Editing an antibody Fv against a YCII-related domain protein

The target was a YCII-related domain-containing protein from Hyphomicrobiales: MAGNDGPRETTAPTIFHCRLIPPRPDFAFTLTEEERELMGRHADYLRGKLAEGTMILAGPVADPAGPWGLLILRVGSEAEARAVTDGDPVSNSGRGFRYEILPLISAIL

The starting antibody Fv was: VH: EVQLQQSGAELVKPGASVKLSCTASGFSLTFYEIHWVKQRPEQGLEWIGRIIFRNGDTKYDPKFQGKATITADTSSNSAYLQLSSLTSEDTAVYYCSRFSPLIFEDYWGQGTLVTVSA VL: DIQMTQSPSSLSASLGGKVTITCKASQDLRKFVAWYQHKPGKGPRLLIHYTKSLQPGIPSRFSGSGSGRDYSFSISNLEPEDIATYYCLQDRTLWTFGGGTKLEIK

All structures and effects on binding described here were predicted by a model, and none was measured in a laboratory.

1. The first mutant was H:E105N + L:F32Y + L:S53A (H: and L: mark the heavy and light chains, target residues have no prefix, and each chain is numbered sequentially). H:Glu105 had grazed Arg47, L:Phe32 had rested against Glu37 and Gly40, and L:Ser53 had hydrogen-bonded to Asp44. The mutant ranked lower, so the start remained the working design. L:Tyr32 bonded to the backbone of Arg36 and Glu37, but losing the Asp44 bond and a salt bridge from H:Glu33 to Arg36 may have cost more.

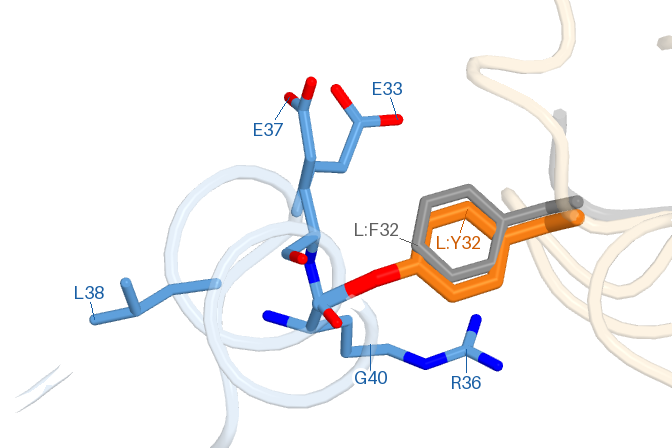
L:F32Y near Arg36, Glu37 and Gly40, with the old binder laid onto the new pose, the old side chain gray, the new one orange and target residues blue. Throughout, dashed lines are the polar contacts of just the one model drawn; only those that persist from model to model count as bonds in the text.

2. Next came H:F99Q + H:L102W + L:F32D. H:Phe99 had brushed Arg36, H:Leu102 had nestled among Phe27, Ala28, Met39 and Pro60, and L:Phe32 had met Glu37 and Gly40. Predicted affinity fell. The tryptophan additionally reached Pro22 and Trp68, but the binder shifted and neither other new residue found a stable partner. An aspartate near acidic Glu37 was plausibly unwelcome.

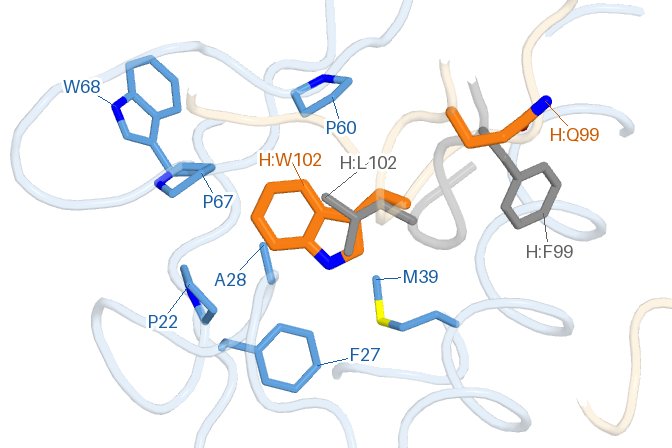
H:L102W + H:F99Q with Pro22, Phe27, Met39, Pro60 and Trp68.

3. In H:R54L + H:L102I + H:E105V, the arginine had leaned on Phe29, the leucine had occupied the patch around Met39, and the glutamate had skimmed Arg47. Predicted affinity was essentially unchanged, and the start was kept. In a shifted pose, H:Leu54 still met Phe29, H:Ile102 retained only Ala28, and H:Val105 had no lasting contact. A new salt bridge from L:Arg30 to Glu33 may have offset the losses.

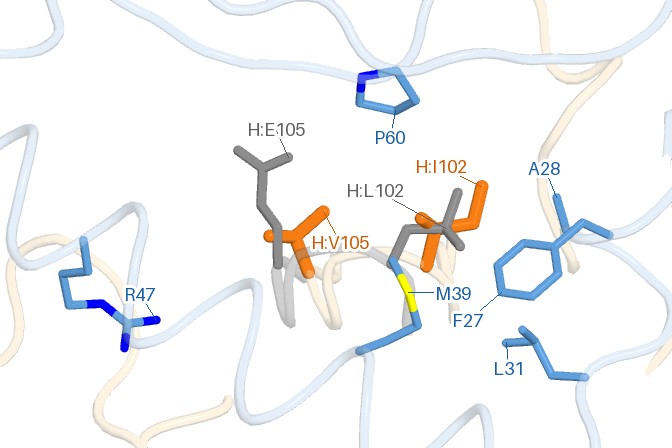
H:L102I + H:E105V with Phe27, Ala28, Met39, Arg47 and Pro60.

4. H:E33Y + H:R50S + L:F32Y altered the surroundings of Arg36, which had paired with H:Glu33 but also lain near the positive H:Arg50. L:Phe32 had touched Glu37 and Gly40. This mutant ranked higher and became the working design. The pose moved: H:Tyr33 and H:Ile52 met Phe29, H:Ser50 sat free of the target, and L:Tyr32 lay against Arg36 while bonding to the Glu37 backbone. Relieving repulsion and covering Phe29 could both have helped.

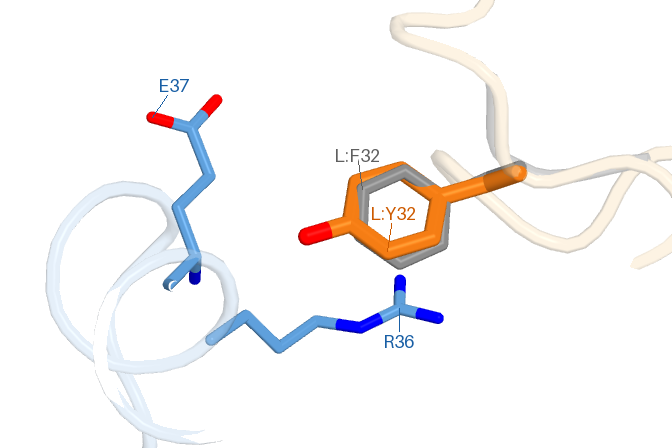
L:F32Y beside Arg36 and Glu37, with the old binder laid onto the new pose.

5. H:S100F + L:Y32F + L:S53T replaced two serines that had no stable contacts, along with the tyrosine at Arg36 and Glu37. The calculation favored it, and all three edits were carried forward. H:Phe100 settled against Ala28, Pro60 and Pro67, L:Phe32 met Glu33 and Arg36, and L:Thr53 grazed Arg47. Covering nonpolar surface from a previously idle position was a likely benefit, though L:Arg30 also gained a salt bridge to Glu34.

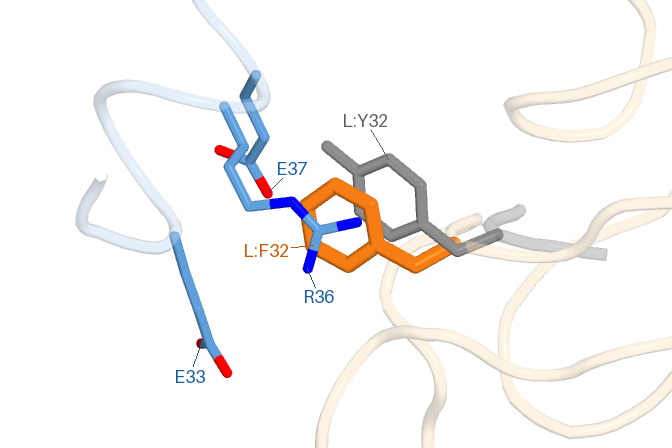
L:Y32F beside Glu33, Arg36 and Glu37.

6. Before H:I103W + L:T53Q + L:R92Y, the isoleucine had touched Pro60, the threonine had brushed Arg47, and the arginine had formed a salt bridge with Glu33. The combination was expected to reduce affinity and was dropped. Yet H:Trp103 spread across a patch including His42, Leu46 and Pro60, while L:Gln53 hydrogen-bonded to Asp44 and L:Tyr92 to Glu33. The contacts did not readily explain the result, unless the lost charge pair outweighed these gains.

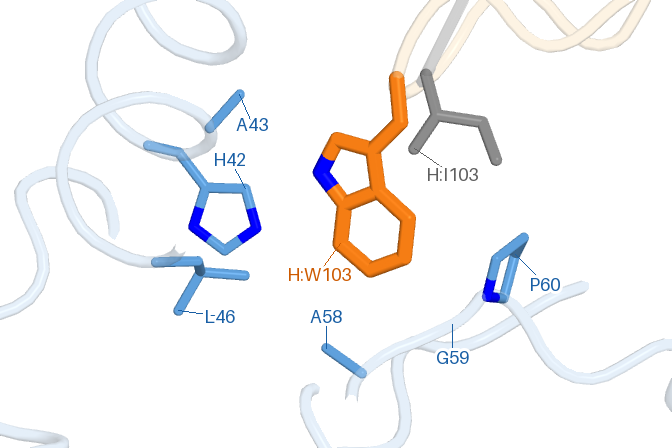
H:I103W among His42, Ala43, Leu46, Ala58, Gly59 and Pro60.

7. H:Y33V + H:R54F removed side chains that had hydrogen-bonded to the target's backbone, the tyrosine at Phe29, which it also lay against, and the arginine at Pro64. Predicted affinity rose, making this the working design. H:Val33 only skimmed Phe29, but H:Phe54 fitted against Pro25, Asp26, Phe29, Ala65 and Gly66. H:Phe100 and H:Pro101 also closed in on Phe29. A ring spanning two target loops was probably worth more than the lost bonds, although the smaller valine may have made room.

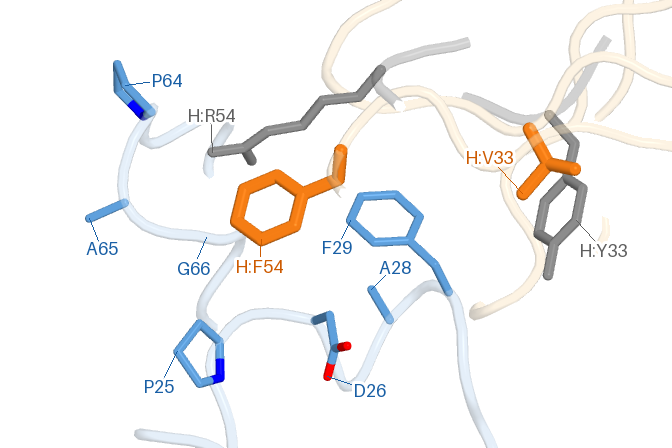
H:R54F + H:Y33V with Pro25, Asp26, Phe29, Pro64, Ala65 and Gly66.

8. H:I52M + H:L102Y changed an isoleucine touching Phe29 and a leucine touching Ala28, Leu31 and Met39. It ranked lower than the working design. Both replacements kept those partners and the tyrosine added Phe27, but H:Phe54 lost Pro25, Asp26 and Ala65. The longer side chains may have nudged that ring out of its seat.

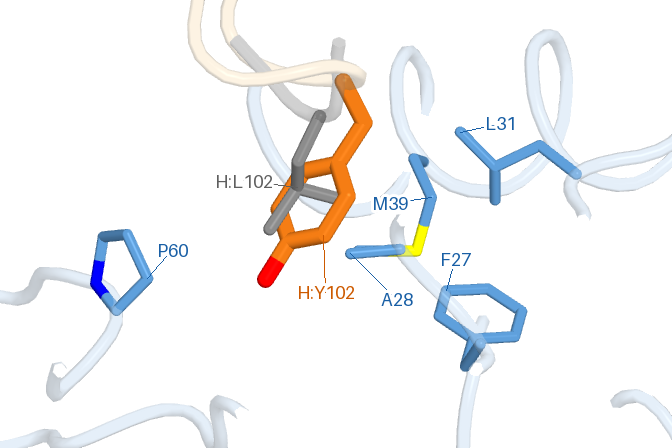
H:L102Y with Phe27, Ala28, Leu31 and Met39.

9. In H:F31L + L:F32W + L:R92N, H:Phe31 had covered Ala62, Asp63 and Pro64, L:Phe32 had met Glu33 and Arg36, and L:Arg92 had paired with Glu33. Predicted affinity fell sharply. H:Leu31 traded Pro64 for Pro67, L:Trp32 kept only Arg36, and L:Asn92 made just glancing contact. L:Arg30 also lost its bridge to Glu34, suggesting a weakened hold on the target's acidic helix.

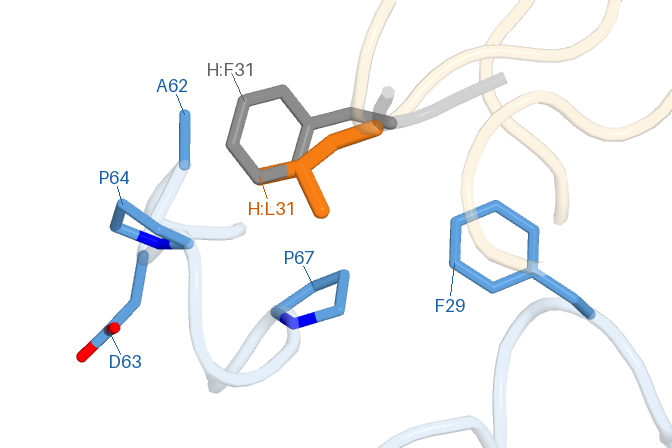
H:F31L with Ala62, Asp63, Pro64 and Pro67.

10. H:F54L + H:N55V replaced the ring between the Pro25 and Ala65 loops and an asparagine lightly touching Asp26 and Thr30. The calculation strongly disfavored it. Neither new side chain held a lasting contact. Leucine is hydrophobic too, so this site probably needed the reach and flat face of phenylalanine, though the valine may have shared the blame.

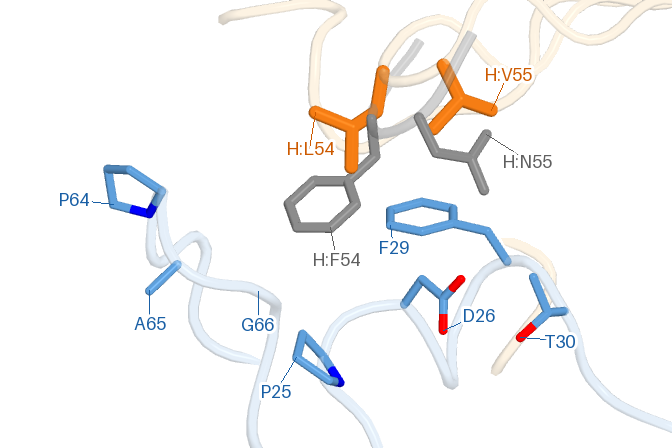
H:F54L + H:N55V with Pro25, Asp26, Phe29, Thr30 and Ala65.

11. Next was H:N55D + H:P101H + L:D91L. The asparagine had grazed Asp26 and Thr30, the proline had rested on Phe29, and the aspartate had formed a salt bridge with Arg36. This mutant ranked far lower. L:Leu91 kept a backbone hydrogen bond to Arg36 but could not pair with its charge, H:His101 merely brushed Ala28, and H:Asp55 had no stable partner. H:Phe54 also lost much of its seat, so the damage was probably spread over several sites.

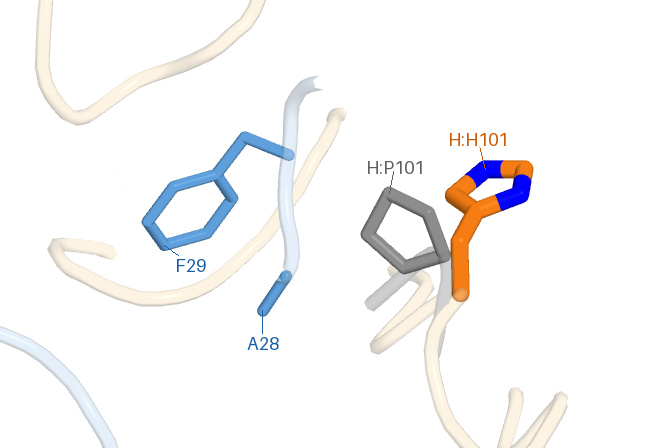
H:P101H beside Ala28 and Phe29.

12. H:Y32R + H:P101T + L:R92D changed a tyrosine at the edge of Phe29, the proline pressed against that same residue, and the arginine paired with Glu33. A large fall in predicted affinity followed. H:Arg32 and H:Thr101 hardly reached the target, while L:Asp92 put a negative charge beside Glu33 and L:Arg30 lost its bridge to Glu37. Turning attraction into repulsion likely contributed.

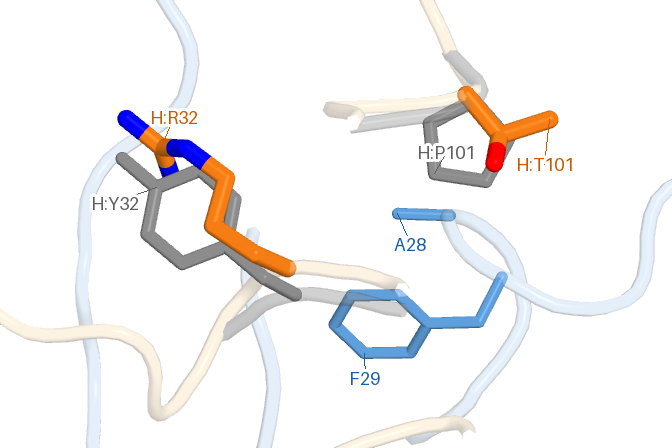
H:P101T + H:Y32R beside Ala28 and Phe29.

13. H:F31L + H:F54Y edited the ring lying along Ala62 to Pro64 and the ring spanning the Pro25 and Ala65 loops. The pair was expected to reduce affinity. H:Leu31 met Phe29, Ala62 and Pro67, while H:Tyr54 retained only Phe29. The added hydroxyl may have fitted poorly between the loops, but its effect could not be separated from the leucine's.

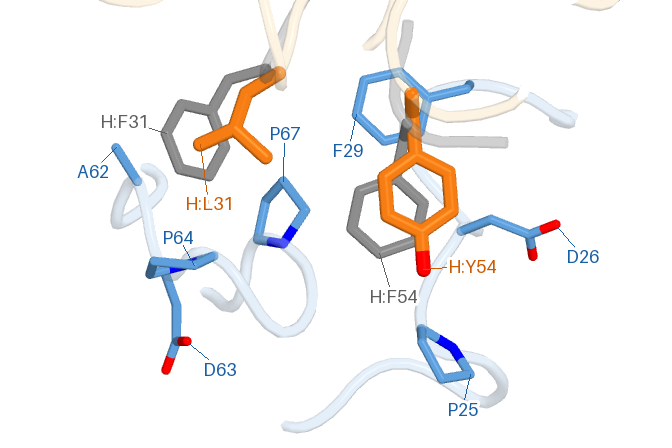
H:F31L + H:F54Y with Pro25, Asp26, Phe29, Ala62, Pro64 and Pro67.

14. In H:N55Y + L:F32Y, the asparagine had skimmed Asp26 and Thr30, and the phenylalanine had lain against Glu33 and Arg36. The mutant was heavily disfavored by the calculation. H:Tyr55 hydrogen-bonded to Asp26 and touched Phe29, but neighboring H:Phe54 lost Pro25, Asp26 and Ala65, and L:Tyr32 kept only Arg36. The adjacent heavy-chain rings may have competed for the same surface.

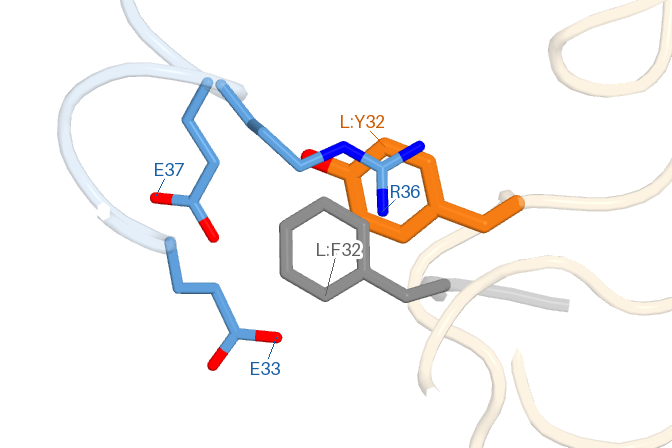
L:F32Y with Glu33, Arg36 and Glu37.

15. H:F100K + L:F32Y + L:D91V replaced the ring on Ala28, Phe29 and Pro60, the ring on Glu33 and Arg36, and the aspartate paired with Arg36. Predicted affinity fell, and the working design stood. H:Lys100 found no stable partner, L:Tyr32 touched only Arg36, and L:Val91 kept just the backbone bond. Placing a charge at a nonpolar patch and removing one from a salt bridge were both plausible costs.

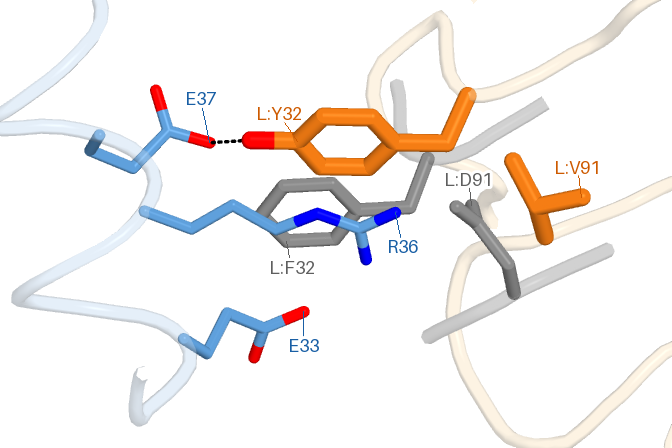
L:F32Y + L:D91V with Glu33, Arg36 and Glu37.

The best design was mutant 7, which ranked far higher than the start and differed from it by H:E33V + H:R50S + H:R54F + H:S100F + L:S53T: VH: EVQLQQSGAELVKPGASVKLSCTASGFSLTFYVIHWVKQRPEQGLEWIGSIIFFNGDTKYDPKFQGKATITADTSSNSAYLQLSSLTSEDTAVYYCSRFFPLIFEDYWGQGTLVTVSA VL: DIQMTQSPSSLSASLGGKVTITCKASQDLRKFVAWYQHKPGKGPRLLIHYTKTLQPGIPSRFSGSGSGRDYSFSISNLEPEDIATYYCLQDRTLWTFGGGTKLEIK

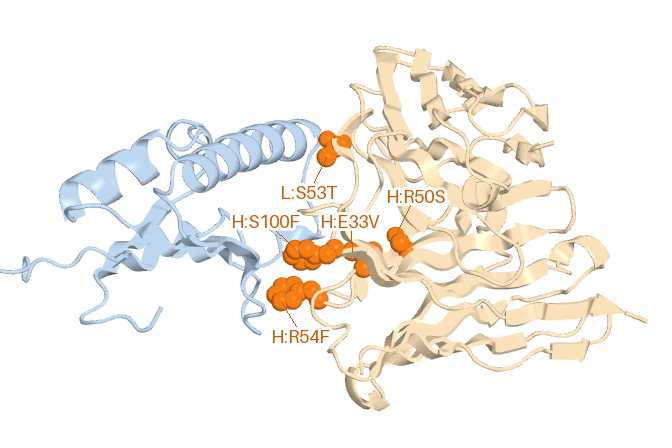
The final complex, with the target pale blue, the binder pale orange and side chains that differ from the start shown as orange spheres.

The predictions favored a nonpolar heavy-chain surface against the target's loops. Phe29 was its center, surrounded by H:Ile52, H:Phe54, H:Phe100 and H:Pro101, while H:Phe31 covered Ala62 to Pro64 and H:Leu102 reached Leu31 and Met39. Against the charged helix, they favored complementary light-chain charges: L:Arg30 for Glu33, Glu34 and Glu37, L:Arg92 for Glu33, and L:Asp91 for Arg36. An aromatic ring at L:32 lay alongside, with phenylalanine in the best design.

Because edits always came in groups, the cautions are inferences. The calculation disfavored mutants that removed the charges at L:91 or L:92, put lysine at H:100, or loosened H:Phe54 from between the loops. Mutants with large aromatics at H:55, H:102 or H:103 also ranked lower despite their new contacts. Added bulk was favored where the nonpolar cluster around Phe29 and the neighboring salt bridges could be held together.